Mutating a nanobody against a putative sterol carrier protein

The nanobody covers a largely hydrophobic surface on a putative sterol carrier protein from Bacteroidota. Methionines and phenylalanines on helices make up most of it, with a short strand and a glycine-aspartate loop alongside. All structures and outcomes here are computed predictions, untested by experiment.

Target sequence: MTFEELTEKIKSLAAAKGGLGSSIKFATDNGNILIGTDGVVTNADDAADCTISVSMSDLQGLMSGDLNPMTAFMFGKIKVSGDMGVAMKLKDLF

Starting nanobody: EVQLQASGGGLVQAGGSLRLSCAASGSIYSIDIVAWYRQSPGKERELVAKSFLDLTVYADSVKGRFTISNDAAKNTVDLQMNSLKPEDTAVYYCNAFISYRVGGRIENADVWGQGTQVTVSS

A model of the two together, with the target as the first chain:
């Protein structure tokens, strides 16, 4: 799955949710995917309430359910910066 | 400004028990992950136990003998070590991933406590 395909998939998921009330940025090796508080998705490298550093493959694993976000964070497959409470909302998005 | 204090080490005979405590101090918004590591002379530091929310993992070498728990009366995260073996002799370190507020923002830190020596004699 390409970065552009991932971005479009995340746009679809965020639109279905109508936002999470907080902003989350995925910082990947191929670029940024920022979900704004209202669910609007951009590729800008802007500030977010929570930034998740993750590889492209691990992001796909999170979206598919093959990678548990709690264990991913616990064992360092993702790195979280900012509000951990916001990071816990990932399960609601995926 | 955030400090971890590990305590409770000592000398114990094989088959004995010890309880280590990890206490956090300073301006903390939340403690997100707590872990215990140990290091024997001439060896690399190894994970003993790690806890995040309801998820807890243990090294295979300590499963069934060691237990991470909260001590609500002391506001600490403890490591109960039972059925100790000479191979458990090491310096034990408490580690935490914490969140704290700076000017209305939340920032994160990976904080280590000083080690506490555990020595298990045969």
């Amino acid at each position: 799955m390409t970065f552009e395909e991932l971005t479009e998939k995340i746009k679809s998921l965020a639109a279905a949710k109508g936002g999470l009330g907080s902003s989350i940025k995925f910082a990947t090796d191929n670029g940024n995917i920022l979900i704004g508080t209202d669910g609007v998705v951009t590729n800008a490298d802007d500030a977010a309430d929570c930034t998740i550093s993750v590889s492209m493959s691990d992001l796909q694993g999170l979206m598919s359910g093959d990678l548990n976000p709690m264990t991913a964070f616990m064992f360092g497959k993702i790195k979280v910066s900012g509000d951990m409470g916001v990071a816990m909302k990932l399960k609601d998005l995926f | 400004e955030v400090q971890l204090q590990a305590s409770g080490g000592g000398l114990v005979q094989a088959g004995g028990s010890l309880r280590l405590s990890c206490a956090a101090s300073g301006s903390i918004y939340s403690i997100d992950i707590v872990a215990w590591y140990r290091q024997s002379p001439g060896k690399e530091r190894e994970l003993v136990a790690k806890s995040f929310l309801d998820l807890t993992v243990y090294a295979d070498s300590v499963k069934g003998r060691f237990t991470i728990s909260n001590d609500a009366a002391k506001n600490t995260v403890d490591l109960q070590m039972n059925s100790l073996k000479p191979e458990d002799t090491a310096v034990y370190y408490c580690n935490a991933f914490i969140s704290y507020r700076v000017g209305g923002r939340i920032e994160n830190a990976d904080v280590w406590g000083q080690g506490t020596q555990v020595t298990v004699s045969s």

Numbering runs sequentially along each chain, with no antibody scheme. Mutations are always in the binder, and each candidate is built on and compared with the parent, the best design so far.

The first candidate has valine in place of Phe52. Put simply, it is predicted to stick to the target far less tightly. In the parent, this CDR2 ring lies against target Met70, Phe73, Met74 and Met84. The candidate has no reliable pose, plausibly because valine is too small to span those four side chains.

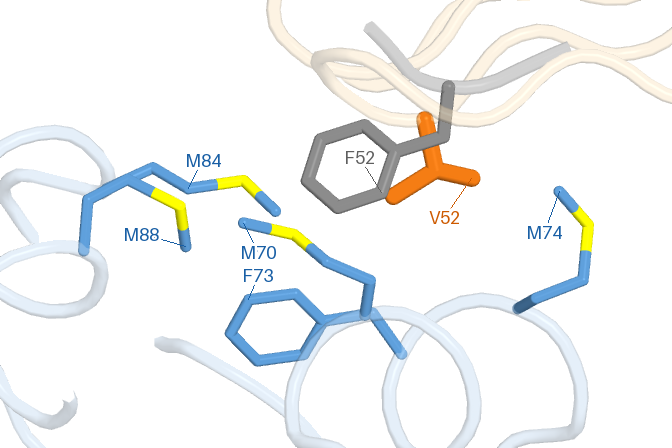
Valine in place of Phe52 near target Met70, Phe73, Met74, Met84 and Met88, with the old side chain gray, the new one orange and target residues blue. Here and below, any dashes link polar atoms that lie close in one sampled model; the text follows the consensus of the predictions, so the two can differ.

Next comes asparagine in place of Ser99. Predicted affinity class: severely compromised. This CDR3 serine only grazes target Gly82 and Met84, yet the model cannot place the candidate with confidence. The larger amide may crowd the site or disturb the loop; such light contacts do not settle it.

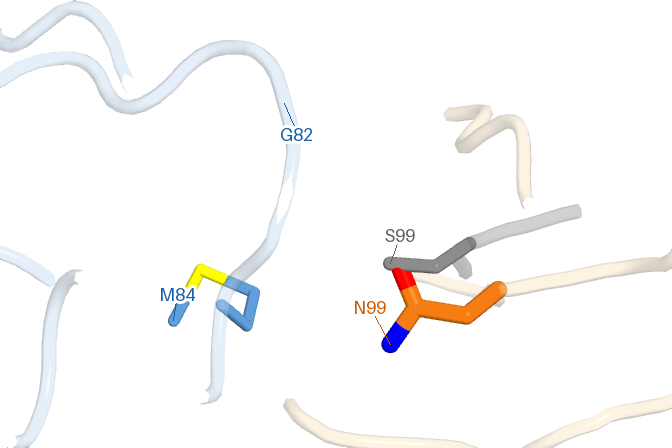
Asparagine in place of Ser99, overlaid on the parent's pose, near target Gly82 and Met84.

Asparagine in place of Asp32, serine in place of Phe52 and proline in place of Asn108 together probably impair binding greatly, according to the model. In the parent, Asp32 of CDR1 rests on target Met84, and Asn108 of CDR3 hydrogen-bonds to the backbone of target Gly82. Proline cannot donate such a bond and serine lacks the ring, but the uncertain pose cannot be blamed on one mutation.

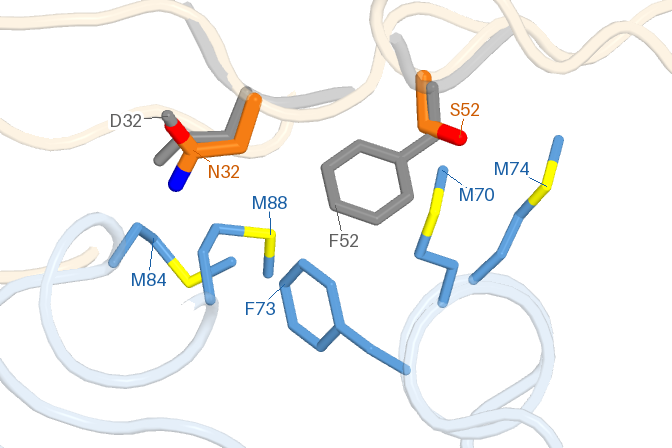
Serine in place of Phe52 and asparagine in place of Asp32, overlaid on the parent's pose, near target Met70, Phe73, Met74 and Met84.

The model suggests that valine in place of Lys50, isoleucine in place of Leu55 and valine in place of Phe97 leave affinity far lower than before. In CDR2, Lys50 and Leu55 both touch target Met74, and the lysine also hydrogen-bonds to its backbone, which a valine side chain cannot do. Phe97 in CDR3 covers target Phe73 and Met84. No dependable pose emerges.

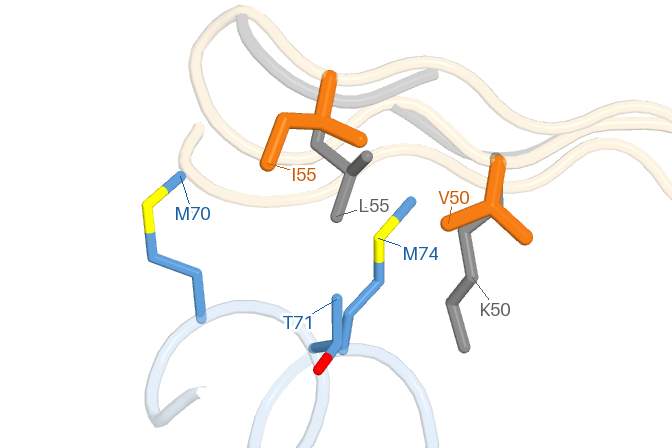
Isoleucine in place of Leu55 and valine in place of Lys50, overlaid on the parent's pose, near target Met70, Thr71 and Met74.

On its own, valine in place of Phe97 is expected to make the binder stick much less tightly. This mutation is enough to leave the pose uncertain. Valine is hydrophobic too, but presumably lacks the reach and flat face needed to cover target Phe73 and Met84.

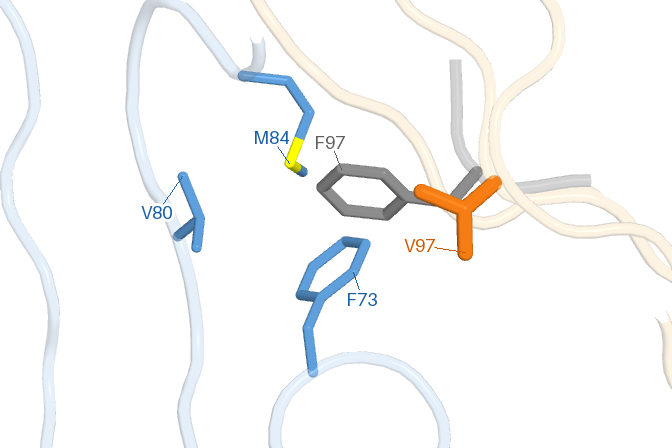
Valine in place of Phe97, near target Phe73, Val80 and Met84.

Computed affinity class for tyrosine in place of Asn108: severely compromised. The parent's small amide reaches the backbone of target Gly82, whereas the candidate has no trustworthy placement. Tyrosine can form hydrogen bonds, but its hydroxyl sits beyond a bulky ring, probably too far out for this one.

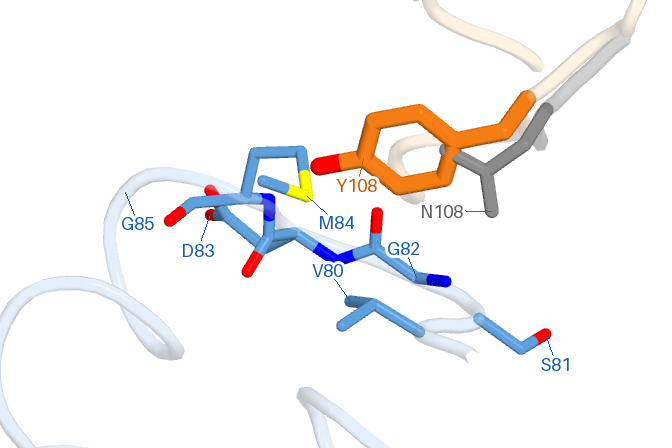
Tyrosine in place of Asn108, overlaid on the parent's pose, near target Val80, Ser81, Gly82 and Asp83.

Phenylalanine in place of Ile33, tyrosine in place of Phe52 and isoleucine in place of Phe97 are predicted to impair binding heavily. All three parent residues, including Ile33 in CDR1, touch target Phe73. Adding a ring, adding a hydroxyl and removing a ring reshapes its surroundings all at once, and the model finds no convincing fit.

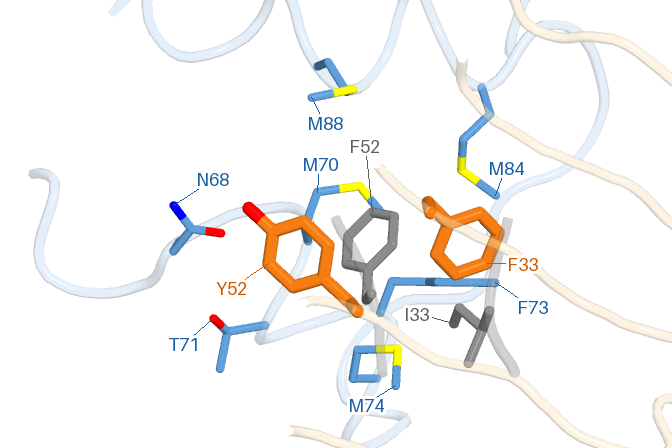
Tyrosine in place of Phe52 and phenylalanine in place of Ile33, near target Met70, Phe73, Met74 and Met84.

The model suggests that threonine in place of Phe97 leaves affinity lower than before. The pose is again unreliable, consistent with a need for the ring against target Phe73 and Met84. The contacts do not explain why polar threonine costs less than valine.

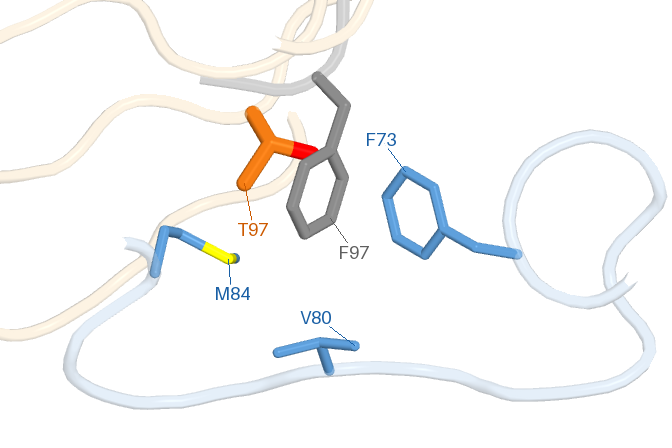
Threonine in place of Phe97, near target Phe73, Val80 and Met84.

Put simply, methionine in place of Val57 makes the binder stick less tightly in the prediction. This CDR2 valine sits against target Phe75, and the candidate cannot be placed securely. A compact side chain may suit that spot better than a long, flexible one.

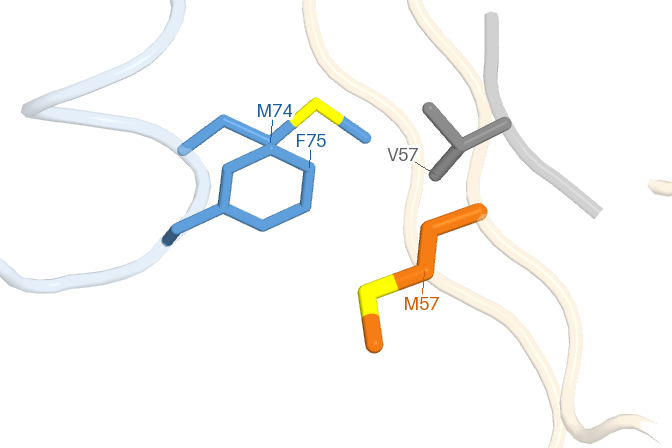
Methionine in place of Val57, near target Met74 and Phe75.

Predicted affinity class for asparagine in place of Asp32, now alone: compromised. The mutation keeps the shape but removes the charge, and the pose becomes doubtful. The parent's contact with uncharged target Met84 offers no clear reason.

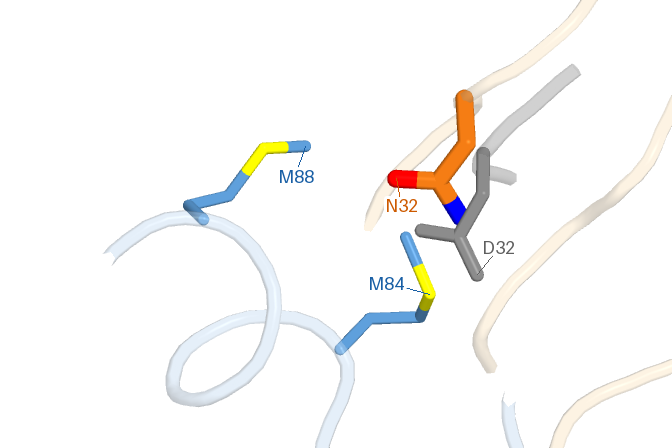
Asparagine in place of Asp32, near target Met84 and Met88.

Asparagine in place of Ser51 probably makes no real difference to modelled binding. Both side chains at this CDR2 position merely brush target Met74, so there seems little to gain or lose. The starting design remains the parent.

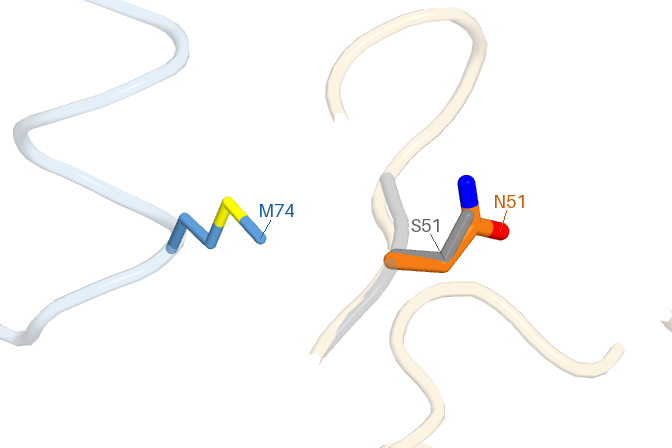
Asparagine in place of Ser51, near target Met74.

The model suggests that glutamine in place of Ser51, alanine in place of Leu53 and methionine in place of Ile106 leave affinity higher than before. Gln51 still only brushes target Met74. In CDR2, Leu53 rested on target Met70, while Ala53 just grazes it and target Met88. In CDR3, Met106 lies on target Gly82 and Asp83, as isoleucine did. These contacts single out no cause. All three mutations are carried into the new parent, where Phe52 also reaches target Met88 and Leu55 reaches target Met70 and Thr71.

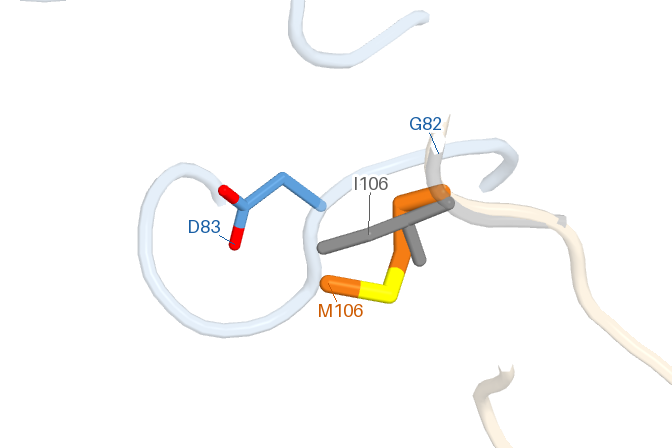
Methionine in place of Ile106, near target Gly82 and Asp83.

With leucine in place of Ile33, tyrosine in place of Phe52 and leucine in place of Phe97, the binder is predicted to stick far less tightly. The three residues around target Phe73 change together again, and no credible pose results. Losing the ring at binder position 97 could contribute, but the effects are not separated.

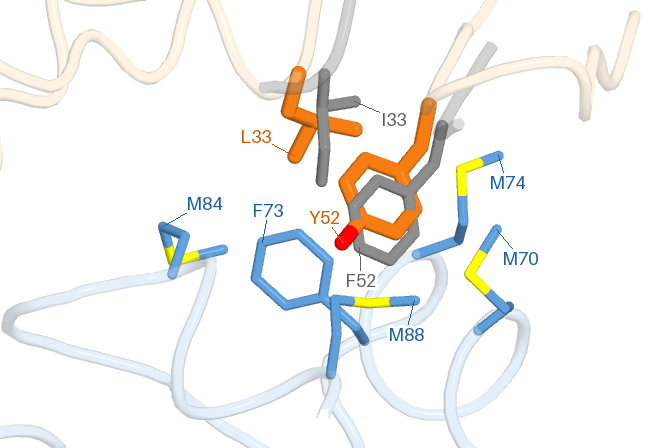
Tyrosine in place of Phe52 and leucine in place of Ile33, near target Met70, Phe73, Met74, Met84 and Met88.

Expected affinity class for asparagine in place of Asp32, phenylalanine in place of Ala53 and isoleucine in place of Leu55: severely compromised. The pose is uncertain. The asparagine was already unfavorable in the starting design, and the other two may add crowding near target Met70, which both Ala53 and Leu55 touch in the parent.

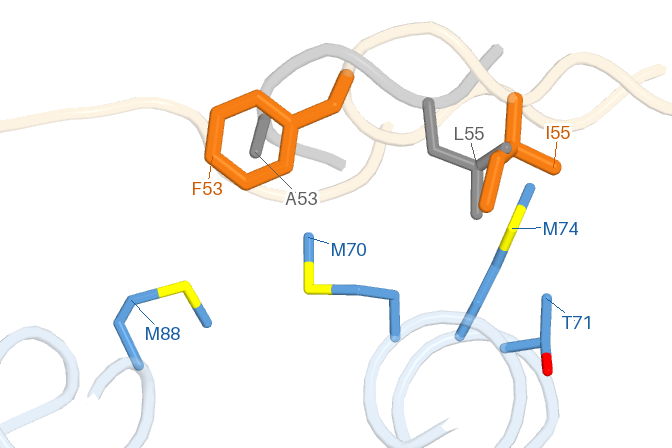
Isoleucine in place of Leu55 and phenylalanine in place of Ala53, near target Met70, Thr71, Met74 and Met88.

Valine in place of Met106 probably impairs binding, as modelled. The contacts with target Gly82 and Asp83 persist, so the difference may lie in how fully they are made: a short, branched side chain would cover less of the loop than methionine.

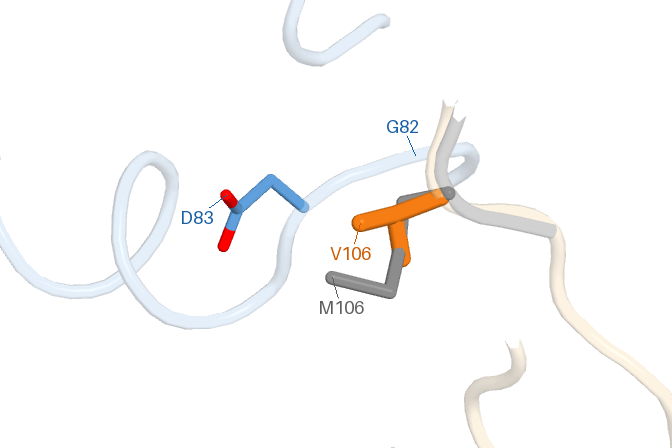
Valine in place of Met106, near target Gly82 and Asp83.

The model suggests that arginine in place of Asp32, arginine in place of Ile33 and asparagine in place of Ser99 leave affinity much lower, with no settled pose. Two long, positively charged side chains replace those touching hydrophobic target Met84 and Phe73, a likely mismatch. However, the asparagine alone was very costly earlier, so the arginines' share is unknown.

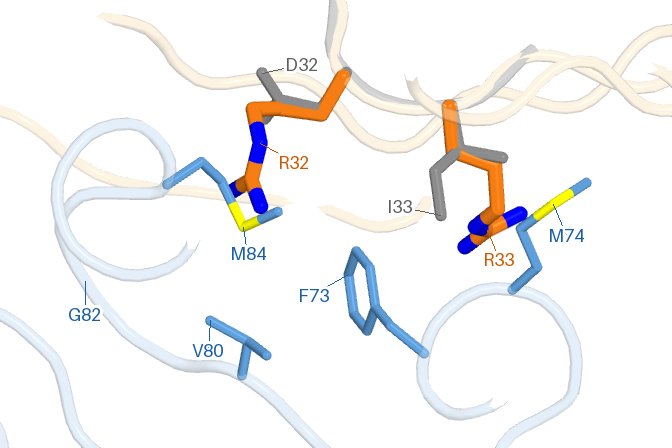
Arginines in place of Ile33 and Asp32, overlaid on the parent's pose, near target Phe73, Met74 and Met84.

Serine in place of Gln51, isoleucine in place of Met106 and aspartate in place of Glu107 are computed to make the binder stick less tightly. The two reversions keep the same target partners, and CDR3 position 107 has no lasting contact either way. The result fits a preference for methionine at binder position 106 without isolating it.

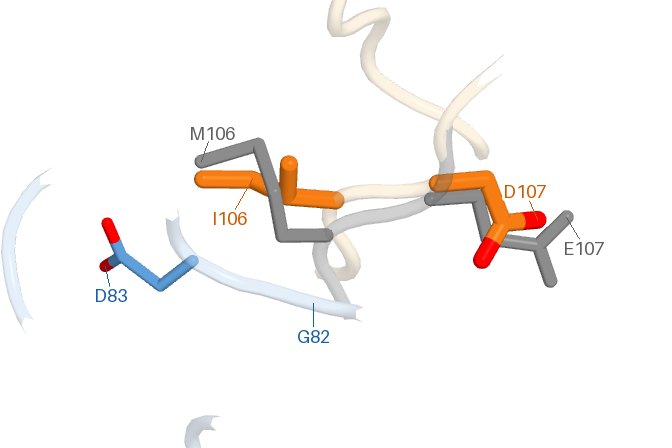
Isoleucine in place of Met106 and aspartate in place of Glu107, near target Gly82 and Asp83.

Predicted affinity class for isoleucine in place of Phe52, proline in place of Ala53 and threonine in place of Asn108: severely compromised. The candidate gives up the ring touching five target residues, constrains the CDR2 backbone and shortens the side chain that bonds to target Gly82. Any of these might explain its unreliable pose.

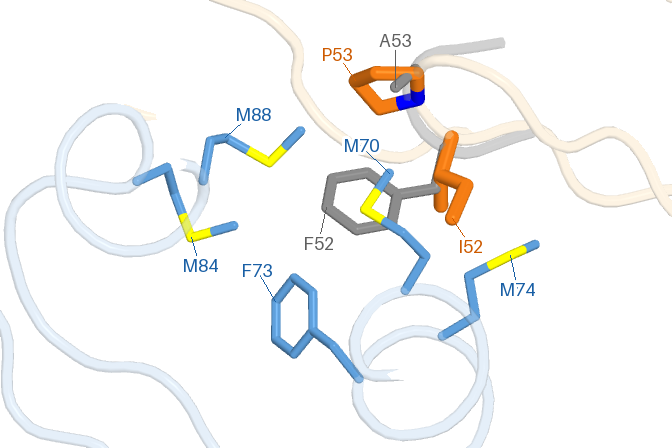
Isoleucine in place of Phe52 and proline in place of Ala53, overlaid on the parent's pose, near target Met70, Phe73, Met74, Met84 and Met88.

Methionine in place of Ile33 is predicted to improve binding greatly. Isoleucine touched target Phe73; methionine keeps that contact and adds target Met74. Its longer, unbranched chain plausibly fills space between the two while staying hydrophobic. The mutation is carried forward.

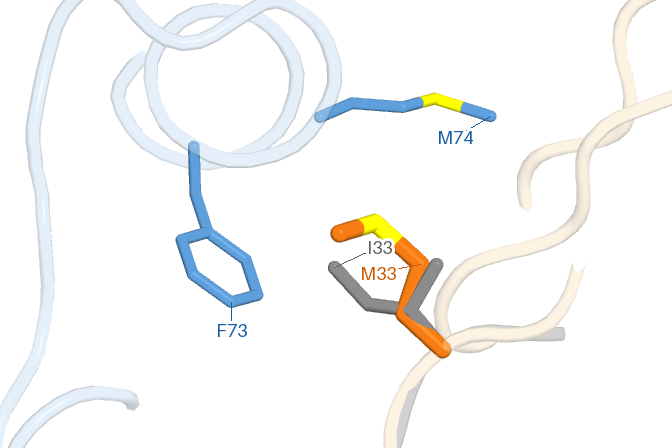
Methionine in place of Ile33, near target Phe73 and Met74.

This candidate is the best overall, with a confidently modelled interface and far stronger predicted binding than the start. It carries Met33, Gln51, Ala53 and Met106.

Final nanobody: EVQLQASGGGLVQAGGSLRLSCAASGSIYSIDMVAWYRQSPGKERELVAKQFADLTVYADSVKGRFTISNDAAKNTVDLQMNSLKPEDTAVYYCNAFISYRVGGRMENADVWGQGTQVTVSS

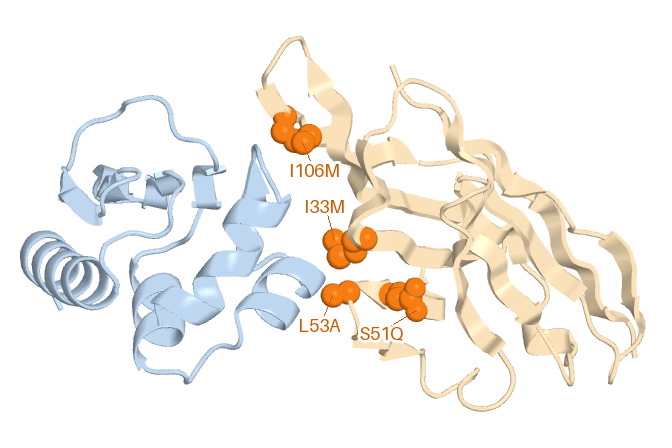
The final complex, with the target pale blue, the binder pale orange and side chains that differ from the start as orange spheres.

The predictions favor a binder that covers target Met70, Phe73, Met74 and Met84 with large hydrophobic side chains: phenylalanine at binder positions 52 and 97, and flexible methionine at 33. Around them, they favor compact Val57 against target Phe75, Asp32 beside target Met84, and, along the target's Gly82 loop, long Met106, small Ser99 and hydrogen-bonding Asn108. Binder Lys50 and Leu55 hold target Met74 in the model, though neither was varied alone. Binder position 51 appears tolerant, and alanine is accommodated at 53.

The changes to avoid, on these predictions, are replacing either binder phenylalanine with a small side chain, enlarging Val57, Ser99 or Asn108, neutralizing Asp32 and shortening Met106.